# Reviewing a minibinder for a mimivirus SIS domain

The target was the SIS domain of a probable glutamine--fructose-6-phosphate aminotransferase (isomerizing) from Acanthamoeba polyphaga mimivirus. The site was a largely hydrophobic helical surface with charged and polar residues around it.

Target sequence: FFPEFNTINFTLVEHIVLLGCGTSYHAAQIGRRYIREFRPNITVDVIDGADFEETDIPKSRNTLLILLSQSGETKDLYRALVIGKQHSLKTIGIINVENSLIAREVDTVLYLRAGRENAVASTKSFTNQVLMLFMLALKINLSLDN

Starting binder, 77 residues in three helices: PRRRNRRLFMLLQSAEMPEQLDIMLRSIFREVVRDSGGGSLYGMSPEERERIMEELFERLLEEFERLLEEMEREWRR

Structure prediction before any mutation:
Amino acid sequence: FFPEFNTINFTLVEHIVLLGCGTSYHAAQIGRRYIREFRPNITVDVIDGADFEETDIPKSRNTLLILLSQSGETKDLYRALVIGKQHSLKTIGIINVENSLIAREVDTVLYLRAGRENAVASTKSFTNQVLMLFMLALKINLSLDN
Amino acid sequence: PRRRNRRLFMLLQSAEMPEQLDIMLRSIFREVVRDSGGGSLYGMSPEERERIMEELFERLLEEFERLLEEMEREWRR
Repeated sequence: FFPEFNTINFTLVEHIVLLGCGTSYHAAQIGRRYIREFRPNITVDVIDGADFEETDIPKSRNTLLILLSQSGETKDLYRALVIGKQHSLKTIGIINVENSLIAREVDTVLYLRAGRENAVASTKSFTNQVLMLFMLALKINLSLDN
Repeated sequence: PRRRNRRLFMLLQSAEMPEQLDIMLRSIFREVVRDSGGGSLYGMSPEERERIMEELFERLLEEFERLLEEMEREWRR
């Protein structure tokens, strides 16, 4: 299994801001459903990267910032990452491209297992994002041991 | 730019594609948990939970690769 999941401490997380652009935004909406079903005590905001603002970060809740970017070079998400780091948020990137801009700067990276490139590359990225978010939701549930 | 991205998103988000993914995820999840001999992940040791998570991930990845290959064939037609 992804050993990177074992480096993530979900015990104190109260809120998740889940960001994506375009098709990644819609994968995030599906992932929010899974996270809420497995751990309803964690709240999740899904925000399009272009719409993210500093005021979306709650002042008094332990907040995890999760960024979905196949390329790891999405400018709106990098802007959000900078803001999140200025607020001392823990950051996770769900990314396919290694050594990308976002991948090098998040606290933890979860690489998509995209496998072979093909003609439906954007659909493959979407399905792998949904898969990864399902596994993340399950890990959050099992790690909190309610 | 938003308009072109929105049209592409609508194609990828056909009503059948996200629903099919959800059904497949949940079906495989239930199957892996049942085959582990328990009715619940919560009754398992941390080592057993980790093994089940590994099995689940491998099964899901394989099914997603098959789905994408089938879609690629149909798209070419």

Nothing was measured in a lab: structures and outcomes alike were computed. Each trial modified the parent sequence, meaning the best design so far, and was compared with it. All changes were to the binder.

## Trial 1: Arg2→Val, Asp22→Phe

Arg2 had no stable target contact, while Asp22, in helix 2, hydrogen-bonded to target Tyr34. Predicted affinity after these changes was reduced. The variant could not be placed reliably. Phenylalanine cannot form that hydrogen bond, a plausible but unisolated cause.

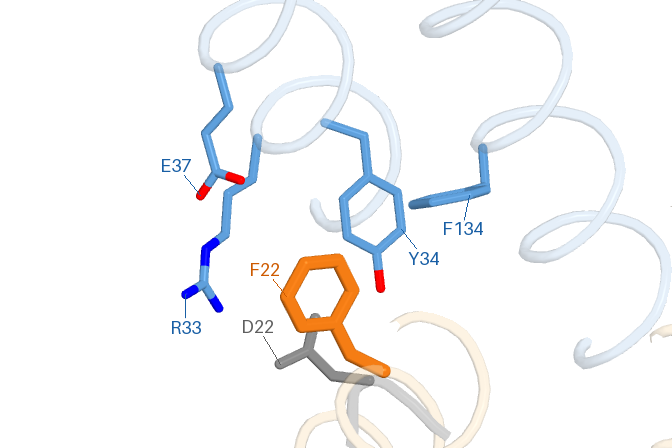
Asp22→Phe overlaid on the parent pose near target Tyr34, with the old side chain gray, the new one orange and target residues blue. Here and below, any dashes link polar atoms that lie close in one sampled model; the text counts only contacts that most of the models share.

## Trial 2: Gly43→Glu, Phe57→Tyr

Loop residue Gly43 made no lasting contact; Phe57, in helix 3, lay against target Phe1, Phe2, Arg113, Leu131 and Met135. The variant roughly retained the parent's predicted affinity and was not adopted. Glu43 stayed free, and Tyr57 kept the ring's partners while adding target Met132, suggesting room for a hydroxyl.

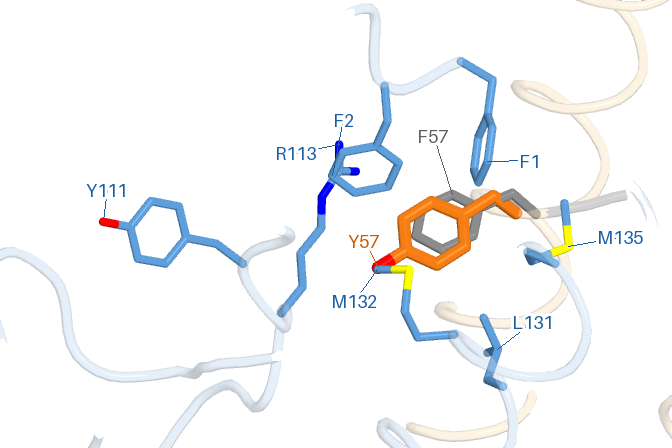
Phe57→Tyr among target Phe1, Phe2, Arg113 and Met132.

## Trial 3: Gln13→Met, Arg26→Met, Leu41→Phe, Glu50→Asp

Gln13 grazed target His26 and Phe126, and Leu41 touched target Leu142. Arg26 and Glu50 formed salt bridges with target Glu37 and Lys139, respectively. Interaction was predicted to be strongly disfavoured. No dependable pose emerged, though removing one bridging charge and shortening the other side chain may have contributed.

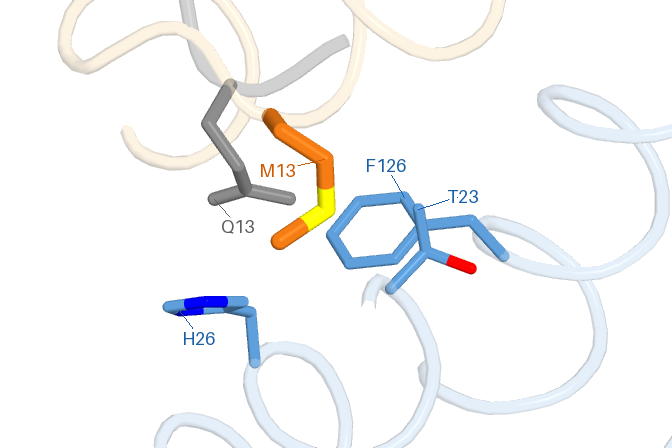
Gln13→Met overlaid on the parent pose near target His26 and Phe126.

## Trial 4: Arg49→Gln, Met53→Arg, Leu61→Arg, Glu69→Lys

In helix 3, Arg49 touched target Leu142, and Met53 nestled among target Phe1, Met135, Leu138, Lys139 and Leu142. Leu61 met target Arg113 and Leu131; Glu69 was free. Predicted affinity fell sharply. The binding geometry was unresolved, but both new arginines probably brought positive charge into hydrophobic packing beside basic target residues.

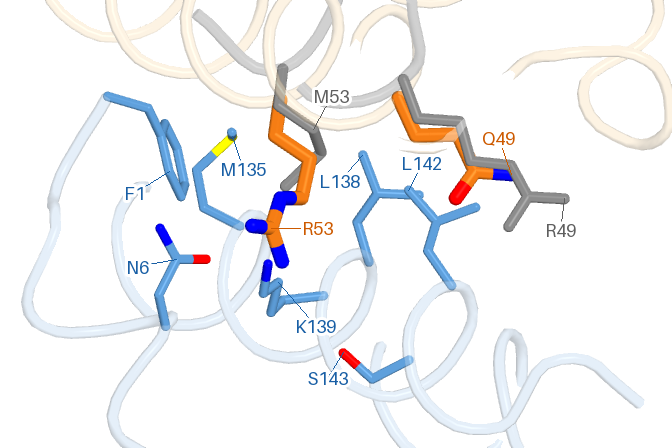
Met53→Arg and Arg49→Gln overlaid on the parent pose near target Met135, Lys139 and Leu142.

## Trial 5: Leu25→Asn, Tyr42→Trp, Arg49→Lys, Met71→Tyr

Leu25 rested on target Tyr34 and Phe134, and Tyr42 hydrogen-bonded to target Asn141. Arg49 touched target Leu142, and Met71 target Thr123. Modelled affinity was diminished relative to the parent. Asn25 hydrogen-bonded to target Tyr34, Trp42 lost its hydrogen bond, Lys49 kept its partner, and Tyr71 moved to target Val120. The new polar bond may have been poor compensation for leucine's nonpolar surface between aromatic rings.

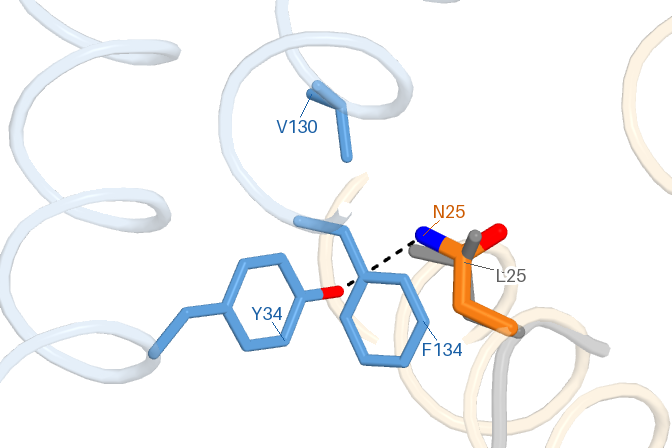
Leu25→Asn beside target Tyr34 and Phe134.

## Trial 6: Leu21→Ala, Glu54→Asp, Phe64→Tyr, Glu72→Phe

Leu21 and Phe64 both met target Thr127, with Phe64 also on Leu131. Glu54 brushed target Phe1, and Glu72 target Ala119 and Val120. The model disfavoured this variant's interaction. Tyr64 kept its partners, Asp54 bonded to the backbone of target Phe1, and Phe72 reached target Thr123. However, Ala21 lost contact and binder Glu65 lost its salt bridge to target Lys124; either loss might have outweighed the gains.

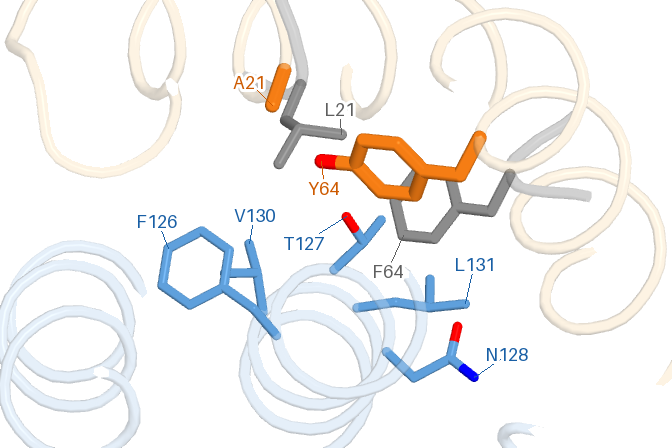
Phe64→Tyr and Leu21→Ala around target Thr127 and Leu131.

## Trial 7: Tyr42→Phe, Phe57→Tyr

Tyr42 packed against and hydrogen-bonded to target Asn141, while Phe57 occupied the patch around target Phe1, Phe2 and Met135. Predicted affinity was essentially unchanged, so the parent stayed. Phe42 shifted to target Asp145, and Tyr57 traded target Arg113 for Met132. The hydrogen bond at position 42 therefore looked dispensable in this combination.

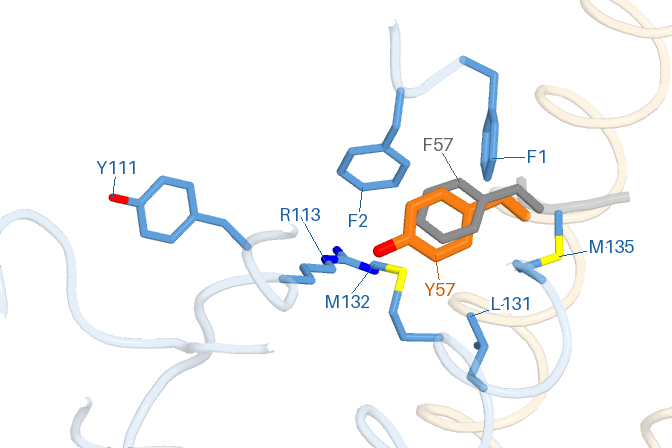
Phe57→Tyr near target Phe1, Phe2, Met132 and Met135.

## Trial 8: Met53→Trp, Glu65→Tyr

Met53 spanned the target surface from Phe1 to Leu142, and Glu65 paired with target Lys124. Affinity was computed to drop below the parent's. Trp53 lost target Phe1 but kept its other neighbours. Tyr65 leaned on target Lys124 and hydrogen-bonded to Asn128. A rigid ring may have fitted less well than flexible methionine, or the missing salt bridge may have mattered.

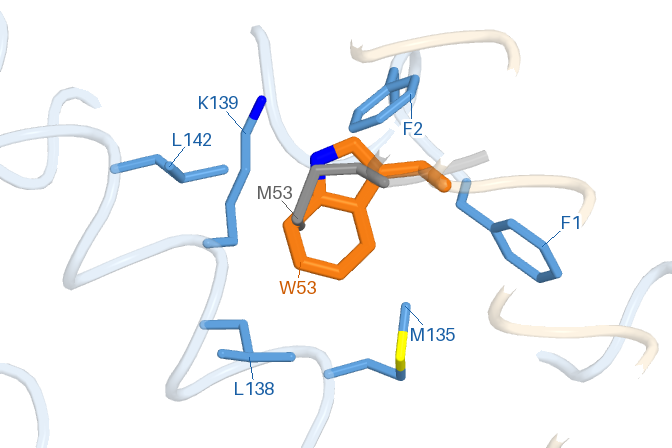
Met53→Trp near target Phe1, Met135, Leu138 and Leu142.

## Trial 9: Leu12→Phe, Phe29→Tyr

Leu12, in helix 1, touched target Thr123; Phe29, in helix 2, met target Phe38, Phe134 and Leu138. Interaction was predicted to be about unaffected, and neither change was kept. Phe12 added target Phe126 while Tyr29 lost target Phe38, so the effects were perhaps small or offsetting.

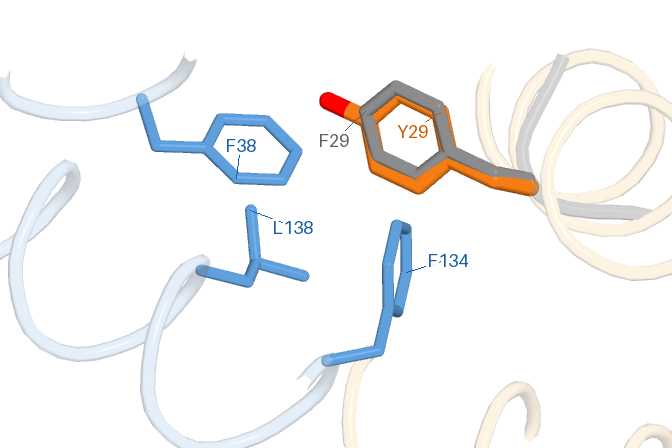
Phe29→Tyr beside target Phe38, Phe134 and Leu138.

## Trial 10: Phe9→Tyr, Glu54→Asp, Glu65→Leu, Trp75→Phe

Phe9 lay on target Thr23 and His26, and Glu65 bridged to target Lys124. Glu54 and Trp75 skimmed target Phe1 and Ala119, respectively. Expected affinity was reduced. Asp54 again bonded to the backbone of target Phe1, but the other new residues held no stable contacts. As in trials 6 and 8, a predicted decline accompanied loss of the Glu65 bridge, suggesting that it helped.

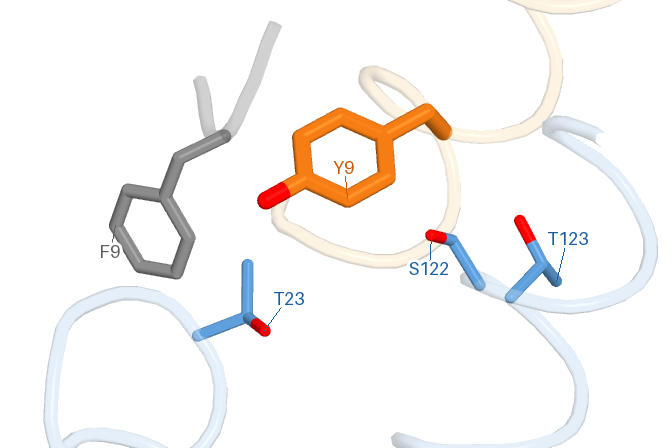
Phe9→Tyr near target Thr23 and Thr123, with the old binder overlaid on the new pose.

## Trial 11: Pro1→Asn, Leu12→Met, Leu21→Met, Leu41→Ile

Pro1 was free, while Leu12, Leu21 and Leu41 touched target Thr123, Thr127 and Leu142, respectively. Predicted affinity improved over the parent, and all four changes were carried forward. Met21 kept target Thr127 and reached Val130, Ile41 kept its partner, Met12 only grazed target Phe126, and Asn1 remained free. Methionine's longer reach at position 21 was a plausible contributor, although it was not isolated.

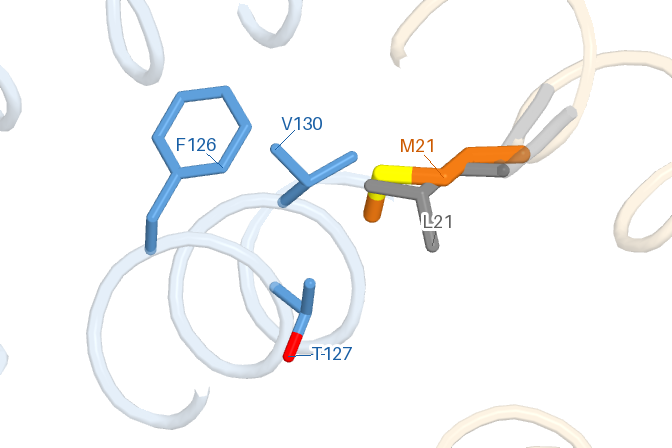
Leu21→Met beside target Thr127 and Val130.

## Trial 12: Asp22→Pro, Tyr42→Trp

Asp22 hydrogen-bonded to target Tyr34; Tyr42 did so to target Asn141 and also touched Leu142. The model strongly disfavoured this variant's interaction and gave no trustworthy pose. Proline removed the carboxylate and may have distorted helix 2, while tryptophan's bulk may also have hurt.

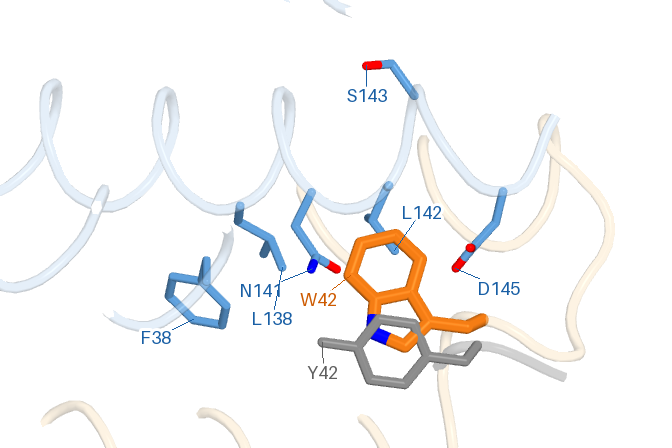
Tyr42→Trp overlaid on the parent pose near target Asn141, Leu142 and Asp145.

## Trial 13: Met17→Phe, Phe57→Tyr

Met17, in helix 2, brushed target Thr127, and Phe57 sat among target Phe1, Phe2, Arg113, Leu131, Met132 and Met135. Predicted affinity improved, and both changes entered the parent sequence. Phe17 settled against target Phe126; Tyr57 gave up target Leu131, which binder Leu25 now reached. Since earlier Tyr57 variants had been neutral, the new aromatic pairing seemed the likelier cause, though Phe17 was never tried alone.

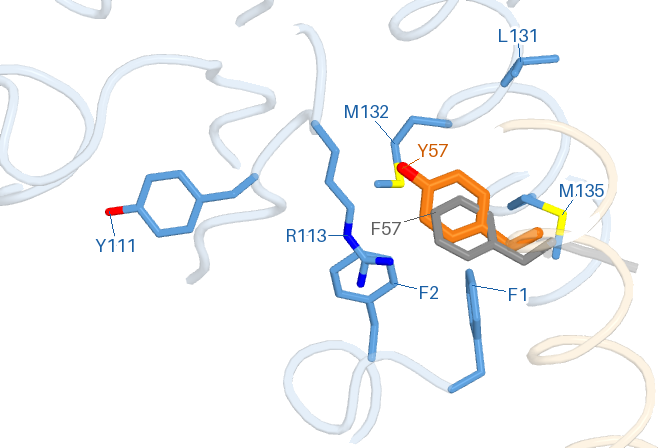
Phe57→Tyr among target Phe1, Arg113, Leu131 and Met135.

## Trial 14: Phe29→Lys, Leu68→Ser

Phe29 rested on target Leu138, and Leu68, in helix 3, on target Thr123 and Lys124. Modelled affinity diminished against the parent. Lys29 lay along target Phe134 and Leu138, while Ser68 scarcely reached target Lys124. Charge on a hydrophobic patch and a shortened side chain were both plausible costs.

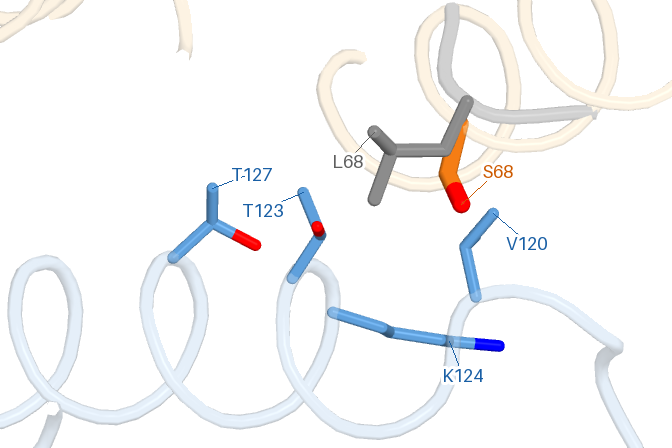
Leu68→Ser near target Thr123 and Lys124.

## Trial 15: Tyr57→Gln, Leu68→Asn

Tyr57 contacted target Phe1, Phe2, Arg113, Met132 and Met135; Leu68 covered target Thr123 and Lys124. Interaction was predicted to be heavily disfavoured. Gln57 hydrogen-bonded to the backbone of target Phe1 and Phe2 but lost the arginine and both methionines. Asn68 kept only target Lys124. The new bonds apparently could not replace the lost packing.

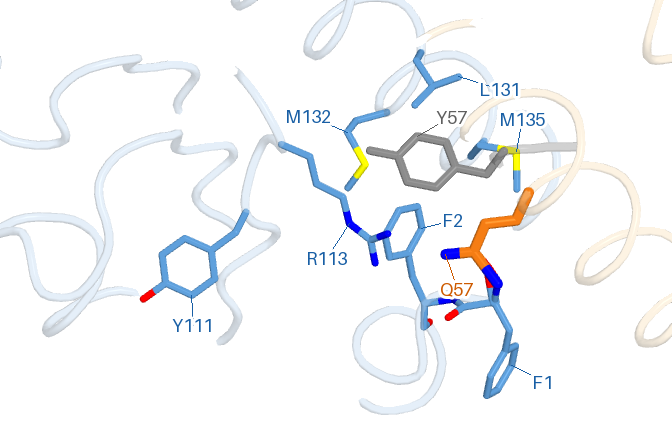
Tyr57→Gln near target Phe1, Phe2, Met132 and Met135.

## Trial 16: Met21→Thr, Tyr42→Leu

Met21 touched target Thr127 and Val130, while Tyr42 engaged target Asn141 and Leu142. Predicted affinity was greatly reduced. Thr21 kept only target Val130 and Leu42 made only glancing contacts, although binder Asp22 gained a salt bridge to target Arg33. Given the earlier tolerance of Phe42, losing the ring or Met21's reach probably mattered more than losing the hydroxyl.

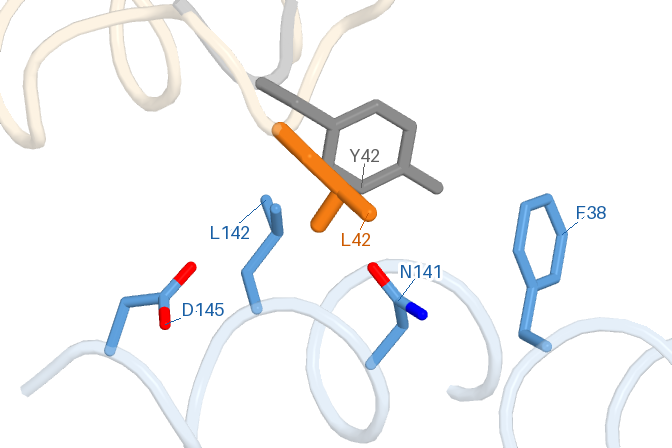
Tyr42→Leu near target Asn141, Leu142 and Asp145.

## Trial 17: Gln13→Leu, Ile52→Phe

Neither Gln13, in helix 1, nor Ile52, in helix 3, had a stable target contact. Computed affinity rose above the parent's, and both changes were kept. Phe52 reached target Leu138, plausibly extending the hydrophobic interface. Leu13 remained out of contact, so the interface offered no explanation for any effect it had.

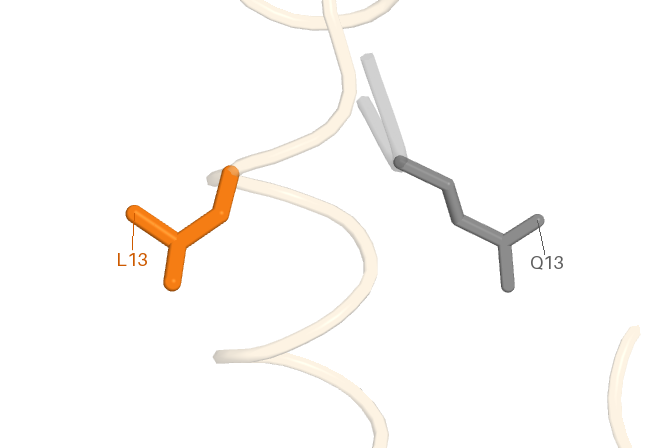
Gln13→Leu with the old binder overlaid on the new pose and no target residue close enough to draw.

## The resulting design

The best design came from trial 17 and combined Pro1→Asn, Leu12→Met, Gln13→Leu, Met17→Phe, Leu21→Met, Leu41→Ile, Ile52→Phe and Phe57→Tyr. Its interface was modelled confidently, and its predicted binding was far better than the starting binder's.

Final sequence: NRRRNRRLFMLMLSAEFPEQMDIMLRSIFREVVRDSGGGSIYGMSPEERERFMEELYERLLEEFERLLEEMEREWRR

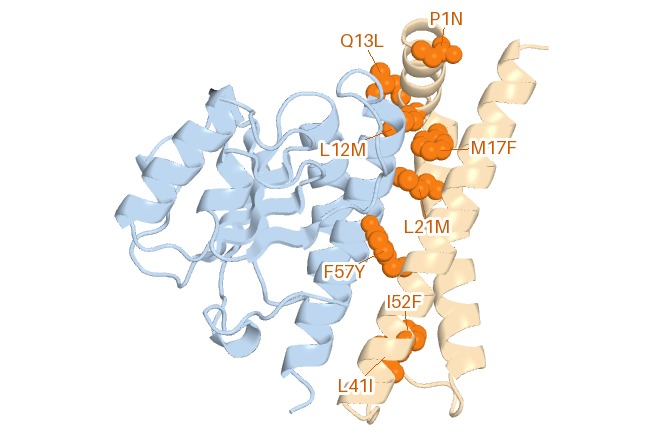
The final complex, with the target pale blue, the binder pale orange and side chains differing from the start as orange spheres.

## What the predictions favoured

Helices 2 and 3 and their connecting loop carried the interface. Because changes came in groups, each positional preference remained an inference.

The predictions favoured substantial hydrophobic side chains along helix 2: Phe17 on target Phe126, Met21 on target Thr127 and Val130, Leu25 between target Tyr34 and Phe134, and an aromatic residue at 29. In helix 3, they favoured Phe52 on target Leu138, flexible Met53 on target Met135, and phenylalanine or tyrosine at 57 near target Phe1. Binder Leu56, Leu60, Leu61 and Phe64 continued that nonpolar face, and the loop suited Ile41 with tyrosine or phenylalanine at 42.

Around this core, the predictions favoured keeping binder Asp22, Arg26 and Glu65, paired with target Tyr34, Glu37 and Lys124, respectively. The final model also bridged binder Arg49 to target Asp145 and binder Glu54 to target Arg113.

The predictions argued against small residues at 21, proline in helix 2, tryptophan at 42 or 53, leucine at 42, and charged or strongly polar replacements at 25, 29, 53, 57, 61 or 68. Variants that traded hydrophobic packing for new hydrogen bonds were consistently predicted to bind less well.